# Side-chain substitutions in a minibinder against an Smr domain-containing protein

A phenylalanine on a surface helix, with an arginine one turn away, marks the binding site on this Smr domain-containing protein from Oscillospiraceae.

Target sequence: MEVYTVNLEEGMPYVDEALEHLEKSLRRAKSGGCKVVKFIHGYGSSGKGGKIRRAVRLELERKWERGELALVVPGERFSLFDPDTQQMMRRHFFVTRDSDMGRNNLGVTLVMLK

Starting 72-residue minibinder: MSERDRRLRQEAADVFLEGLVADVENNPDEDPQEIENRFVAGIAELAKRGDPEELLAKARRALERLRALRGR

In silico complex, binder last:
């Protein structure tokens, strides 16, 4: 089992297209039995100025608030010392193998499905 | 150092080391070298913010458990 990685920034999409890709990816992850998804939404170096990042993070937070996701961990908090990351590790220890563990990567957000 | 900070560092070590032991138990065919690499890398990360004596004690105990699993 491993982290399902989805690049929402690839192809320089509009925000709406990125959000649609996010929705499709969550449905695919759930049907495929994946428990942890890493969304690459970027930091802003591609000229979008973080619009995809802000929209994706807001949408994921709203899904969590509605009870649709078990956890949301921004990449800059994804570390052994973060309480939410520790909860994710307890359920799915394979996340410790992910290359972004402890890297303070502002361009990704990880989620845990129910 | 606050009690909250101390607890967070203790929790990090416990979650990682207990998780590694459980993961190895559930994956008996994993390459021993990869297990060692994961253990060392995790200890290096934990050492950045932990009490070294407490971390070493926990690490030694986890290593003993890992050796017991490999000896079965």
């Amino acid at each position: 089992m491993e982290v399902y990685t989805v690049n929402l920034e690839e192809g320089m999409p509009y925000v709406d297209e990125a959000l649609e890709h996010l929705e499709k990816s969550l449905r695919r992850a759930k049907s495929g039995g994946c428990k942890v998804v890493k969304f690459i939404h970027g930091y802003g170096s591609s000229g979008k100025g973080g619009k995809i990042r802000r929209a994706v993070r807001l949408e994921l937070e709203r899904k969590w608030e509605r009870g649709e996701l078990a956890l949301v961990v921004p990449g800059e908090r994804f570390s052994l010392f973060d309480p939410d990351t520790q909860q994710m590790m307890r359920r799915h220890f394979f996340v410790t193998r992910d290359s972004d563990m402890g890297r303070n990567n502002l361009g990704v957000t990880l989620v845990m499905l129910k | 150092m606050s009690e909250r900070d101390r607890r967070l560092r203790q929790e990090a070590a416990d979650v990682f080391l207990e998780g590694l032991v459980a993961d190895v138990e559930n994956n008996p065919d994993e390459d021993p070298q990869e297990i060692e690499n994961r253990f060392v890398a995790g200890i290096a990360e934990l050492a950045k913010r932990g009490d070294p004596e407490e971390l070493l004690a926990k690490a030694r105990r986890a290593l003993e458990r890992l050796r017991a699993l490999r000896g079965r």

All structures and outcomes here are inferred by computation rather than measured. Each candidate is built on and compared with the reference, the best design so far. Residues named with numbers of 79 or higher belong to the target, and the rest to the binder.

## 1. F16L

Phe16, in the binder's first helix, rests against the target's Leu80, Met89 and Phe93. The predicted effect of F16L is a large loss of binding. The candidate has no reliable placement on the target, perhaps because leucine cannot span this hydrophobic patch as the ring does.

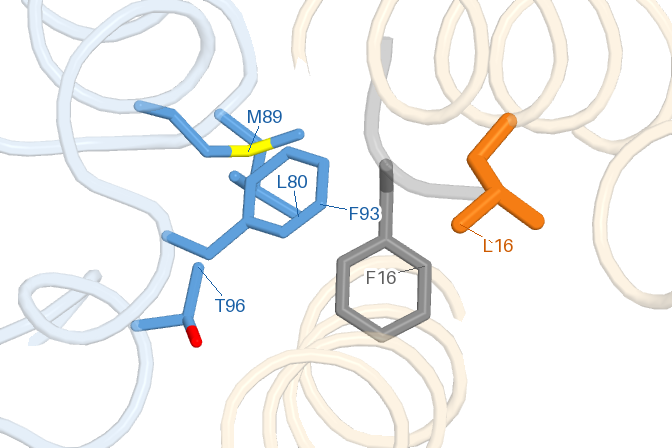
F16L beside Leu80, Met89, Phe93 and Thr96, with the old side chain gray, the new one orange and target residues blue. These views use one predicted model apiece and draw its polar contacts as dashes; only those that persist from model to model count as bonds in the text.

## 2. G42L

Gly42, in the second helix, only grazes the target's Leu80. G42L is predicted to make the binder bind much worse. No dependable complex emerges, suggesting that there is too little room here for leucine.

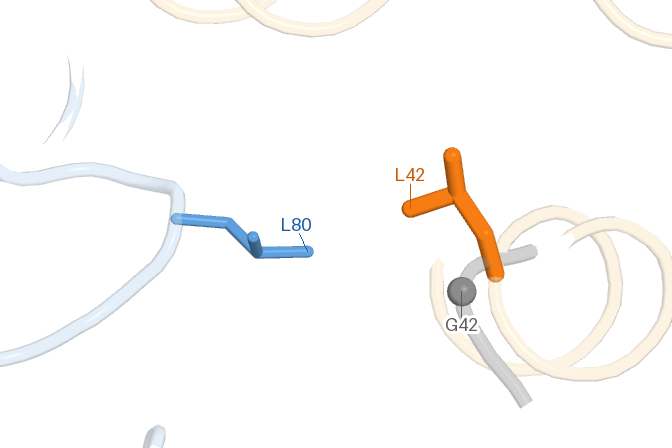
G42L near Leu80, overlaid on the reference pose.

## 3. L46M

Leu46, one turn further along, lies against the target's Leu80 and Phe81. With L46M, computed affinity is far lower than the reference's. The binding mode becomes uncertain. Methionine is also hydrophobic, so leucine's branched shape may matter.

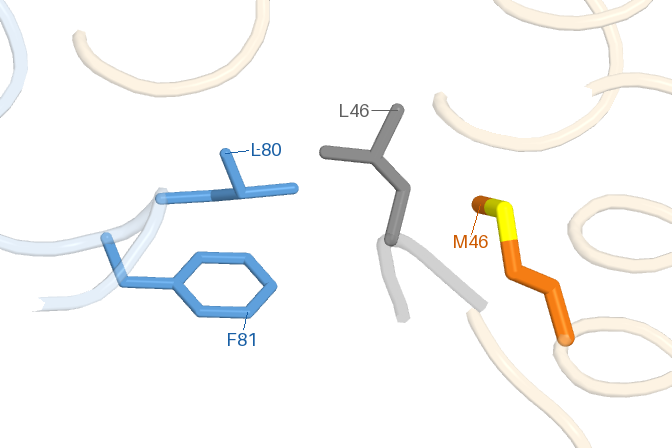
L46M near Leu80 and Phe81, overlaid on the reference pose.

## 4. R38D/L46R/R49L

Arg38, in the second helix, sits near the target's like-charged Arg97. Leu46 covers Leu80 and Phe81, and the loop residue Arg49 touches Phe81. Relative to the reference, R38D/L46R/R49L is expected to bind far worse. The candidate lacks a well-defined pose. A charge on the hydrophobic patch at position 46 is a plausible cause, but the three effects cannot be separated.

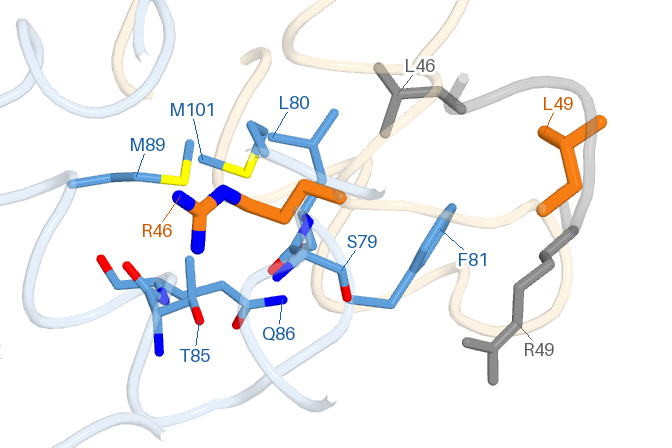
L46R and R49L near Leu80, Phe81 and neighboring target residues, overlaid on the reference pose.

## 5. V15E

Val15, in the first helix, contacts the target's Gln86, Met89 and Arg90. The prediction for V15E is a loss of binding. Glu15 touches only Arg90 and forms a salt bridge with it, while the binder's Glu11 loses its own bridge and its Gln86 contact. Phe16 gains Thr96. The substitution apparently trades one ion pair for another at the cost of nonpolar contact.

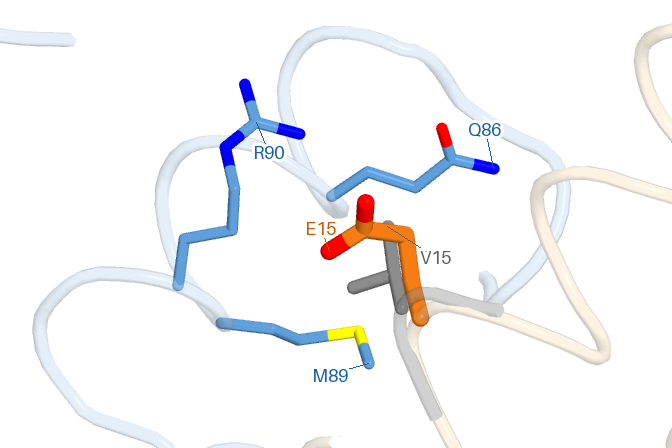
V15E beside Gln86, Met89 and Arg90.

## 6. L46K

L46K again replaces the leucine lying against the target's Leu80 and Phe81. In the model, it weakens binding greatly. No trustworthy pose remains, consistent with a patch that prefers a branched hydrocarbon to a long, flexible side chain, charged or not.

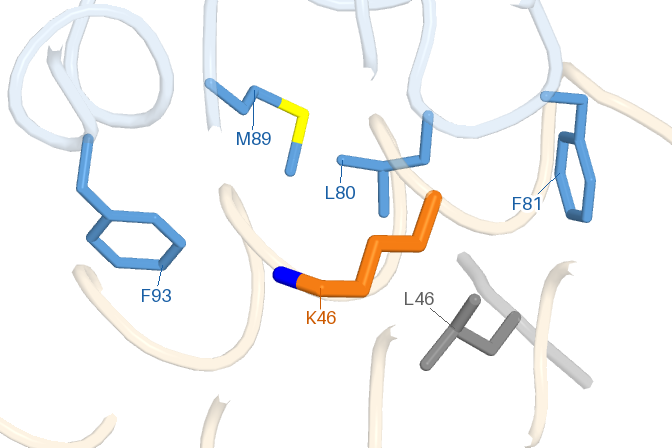
L46K near Leu80, Phe81, Met89 and Phe93, overlaid on the reference pose.

## 7. E30N

Glu30, in the loop between the binder's helices, forms a salt bridge with the target's Arg97. For E30N, predicted affinity is similar, and the reference stands. Asn30 makes no lasting contact and Asp23 also loses its bridge to Arg97, while Arg38 meets Arg97 and Phe16 meets Thr96. Either these bridges contribute little or the new contacts compensate.

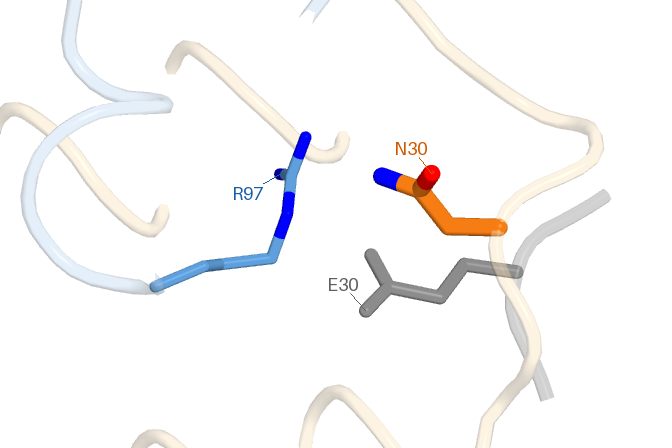
E30N near Arg97.

## 8. E11F/L20F/R49L

In the first helix, Glu11 touches the target's Gln86 and pairs with Arg90, and Leu20 meets Phe93. Arg49 contacts Phe81. Relative to the reference, E11F/L20F/R49L is predicted to bind worse. The new side chains keep these partners except Arg90. The Leu8–Pro83 and Glu30–Arg97 contacts also disappear, while Phe16 gains Thr96 and Arg38 gains Arg97. Added hydrophobicity does not seem to pay, though no single substitution can be blamed.

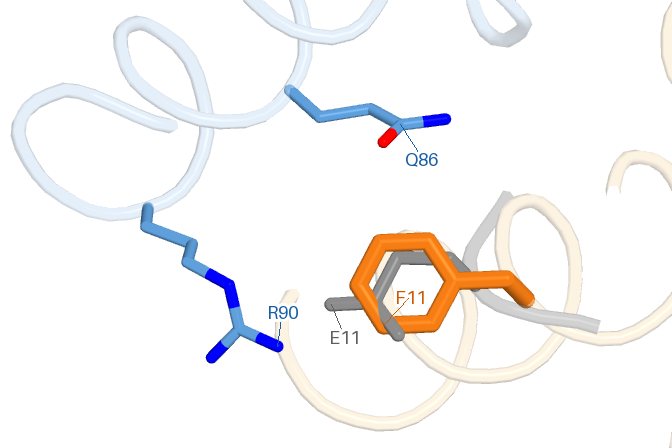
E11F beside Gln86 and Arg90.

## 9. D23S

Asp23, in the first helix, lies against the target's Phe93 and forms a salt bridge with Arg97. The computed result for D23S is a large loss. The candidate cannot be placed with confidence. Because candidate 7 tolerates losing the bridge, aspartate's contact with Phe93 or its support of the binder's fold may matter more.

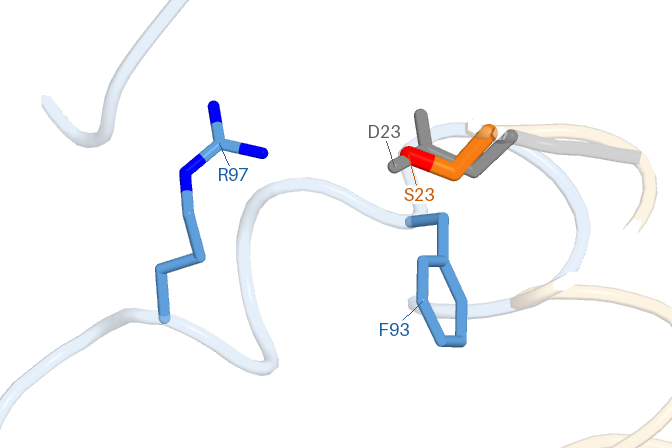
D23S beside Phe93 and Arg97.

## 10. A12G

Ala12, in the first helix, touches the target's Phe81. A12G is predicted to improve binding and becomes the reference. Gly12 only brushes Leu80 and Gln86, but Leu8 gains a backbone hydrogen bond with Gln86, Glu11 settles against Arg90 and Phe16 reaches Thr96. Val15 loses Gln86. Glycine usually destabilizes helices, yet removing the methyl group may let this one seat more closely.

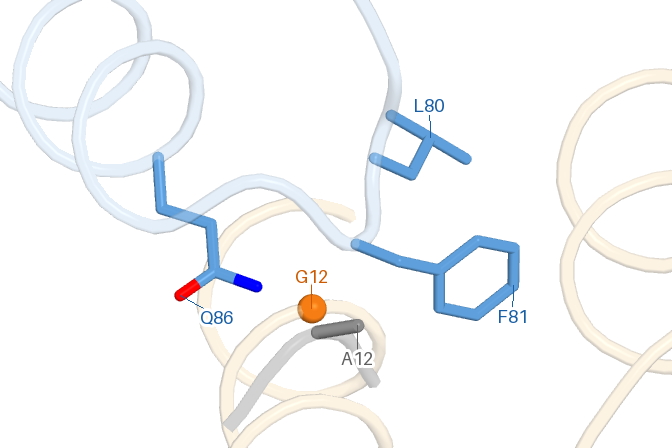
A12G beside Leu80, Phe81 and Gln86.

## 11. E30D

E30D shortens the loop glutamate that pairs with the target's Arg97. Modelled affinity is about the same, so the substitution is not kept. Asp30 has no persistent target contact, again suggesting that this bridge is dispensable.

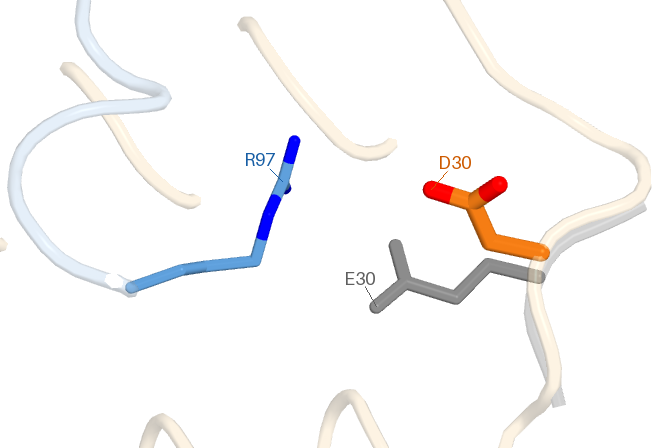
E30D near Arg97.

## 12. R38H

Arg38 still holds a positive charge near the target's Arg97. Relative to the reference, R38H is expected to bind better, and it is carried forward. His38 lies against Phe93 and Arg97 and hydrogen-bonds to Thr96, while Glu11 keeps its bridge to Arg90 but loses close packing there. A mostly neutral ring probably relieves repulsion while suiting both aromatic and polar neighbors.

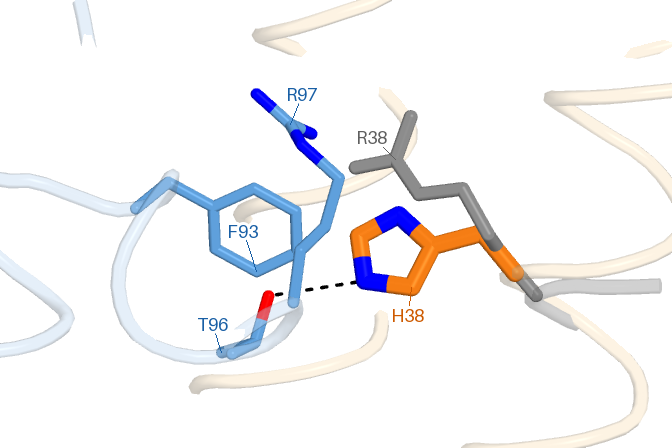
R38H beside Phe93, Thr96 and Arg97.

## 13. E45Q

Glu45, in the second helix, makes only glancing contact with the target's Leu80, Phe81 and Gly102. The prediction for E45Q is essentially no change, and the reference stays. Gln45 now touches Met101, but that contact and the loss of charge seem to bring little net benefit.

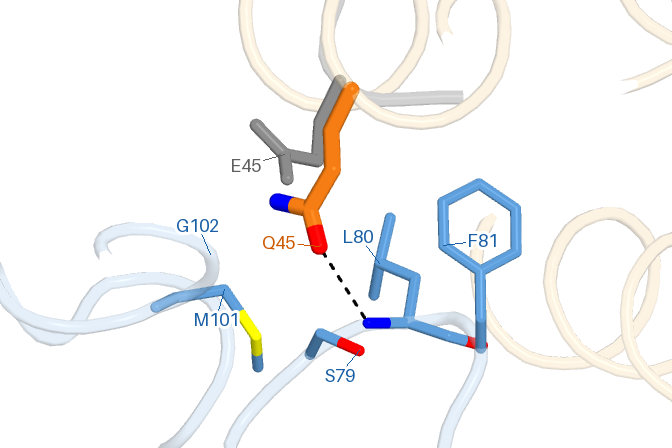
E45Q beside Ser79, Leu80, Phe81, Met101 and Gly102.

## 14. E11K

Glu11 touches the target's Gln86 and forms a salt bridge with Arg90. E11K is computed to make the binder bind worse. Lys11 keeps the Gln86 contact but brings a positive charge close to Arg90, and repulsion is the likely cost.

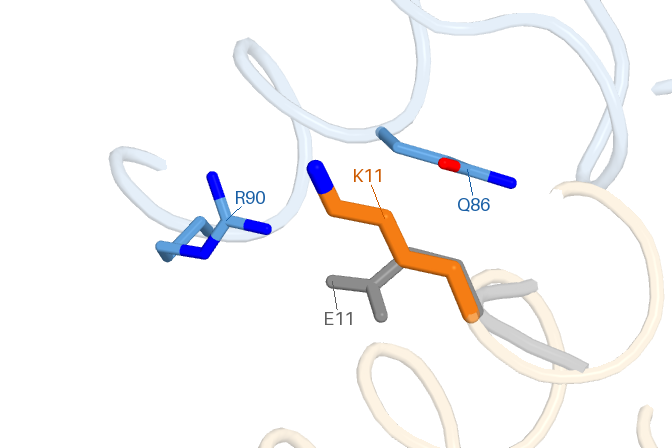
E11K beside Gln86 and Arg90.

## 15. R9N/V15L/E45Q

In the first helix, Arg9 touches the target's Phe81, and Val15 contacts Met89 and Arg90. Glu45 skims Leu80, Phe81 and Gly102. With R9N/V15L/E45Q, predicted affinity is higher, and this candidate becomes the reference.

Asn9 retains Phe81, and Leu15 meets Gln86 and Arg90. Gln45 hydrogen-bonds to the Leu80 backbone and lies against Leu80, Met101 and Gly102. Phe16 also picks up Leu80, and His38 fits against Thr96. Since E45Q alone changes little, the gain presumably needs at least one of the other two substitutions.

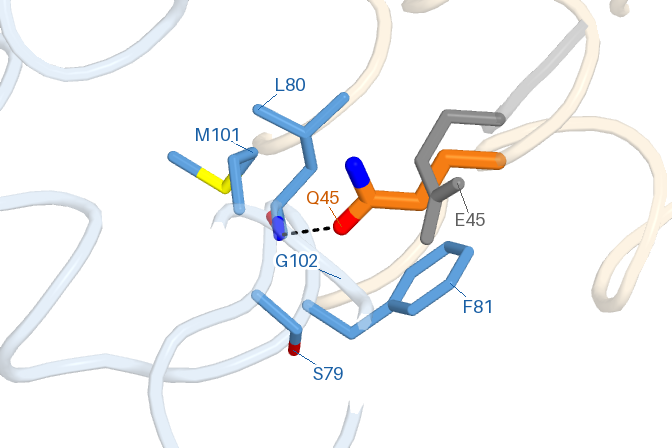
E45Q beside Ser79, Leu80, Phe81, Met101 and Gly102 in the triple variant.

## 16. L15A

Leu15 now rests against the target's Gln86 and Arg90. Relative to the reference, L15A is predicted to bind far worse. The pose is no longer well determined, probably because a methyl group cannot cover the surface that valine or leucine does.

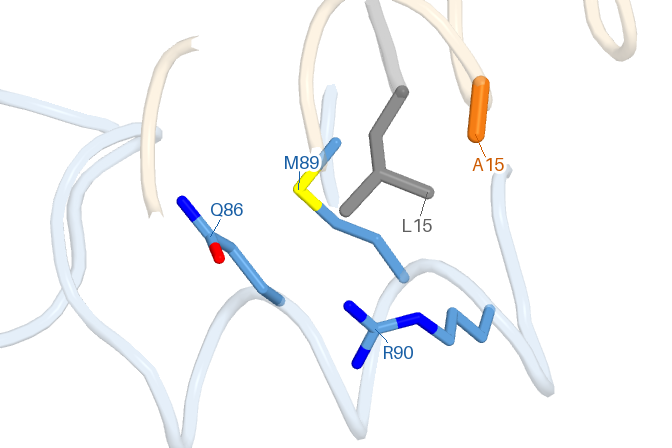
L15A near Gln86, Met89 and Arg90, overlaid on the reference pose.

## 17. E11M

Glu11 still contacts the target's Gln86 and pairs with Arg90. The modelled effect of E11M is a large loss of binding. No convincing complex forms. Methionine cannot make the salt bridge, but the contacts do not explain a drop this large, given that even lysine keeps a pose in candidate 14.

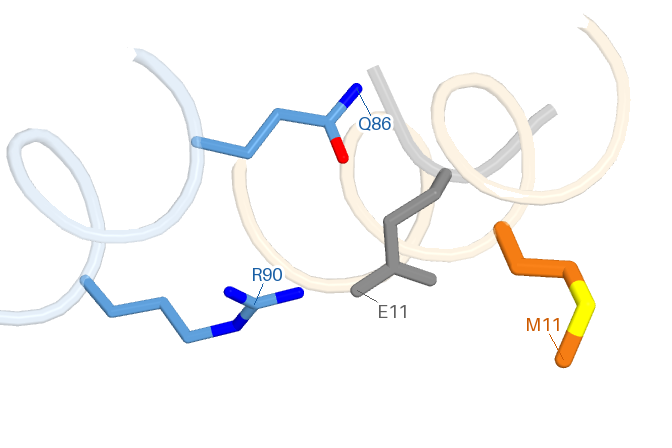
E11M near Gln86 and Arg90, overlaid on the reference pose.

## 18. E11V

E11V puts a short, branched side chain in place of the glutamate that meets the target's Gln86 and Arg90. It is predicted to leave binding about unchanged and is not adopted. Val11 keeps only the Gln86 contact. The bridge therefore appears optional, and its loss alone cannot account for the methionine result.

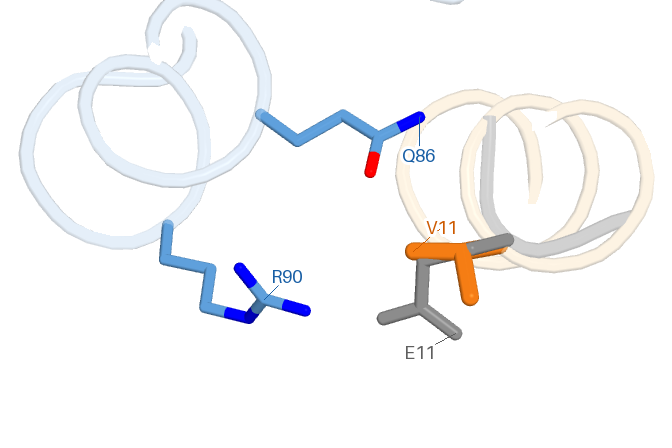
E11V beside Gln86 and Arg90.

## The best design and what the target favors

Candidate 15 is the best design overall, carrying R9N/A12G/V15L/R38H/E45Q. It is predicted to bind far better than the starting design, with a confidently modelled interface.

Final sequence: MSERDRRLNQEGADLFLEGLVADVENNPDEDPQEIENHFVAGIAQLAKRGDPEELLAKARRALERLRALRGR

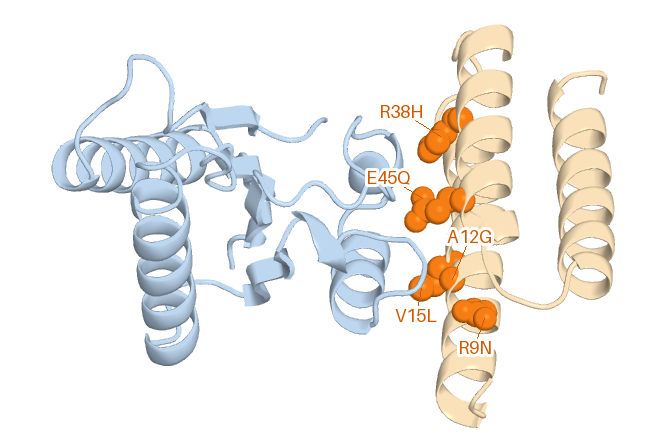
The final complex, with the target pale blue, the binder pale orange and side chains that differ from the start as orange spheres.

The predictions favor a closely fitted hydrophobic center. The binder's Phe16 spans the target's Leu80, Phe93 and Thr96, and Leu46 covers Leu80 and Phe81. Position 15 needs a medium-sized nonpolar side chain, valine or leucine, against Gln86 and Arg90. Glycine is preferred to alanine at 12 and to leucine at 42, probably because it allows close approach.

Around this center, the predictions favor histidine at 38 and aspartate at 23, both facing the target's Phe93 and Arg97. Gln45 reaches the Leu80 backbone, though its benefit appears only as part of a combination. Position 11 accepts glutamate or valine, and position 30 tolerates losing its salt bridge.

The changes to avoid, by these predictions, are shrinking Phe16, Leu15 or Asp23, putting glutamate at 15, and placing a long, flexible side chain at 46 or methionine at 11. Positive charge beside the target's Arg90 or Arg97 is also disfavored.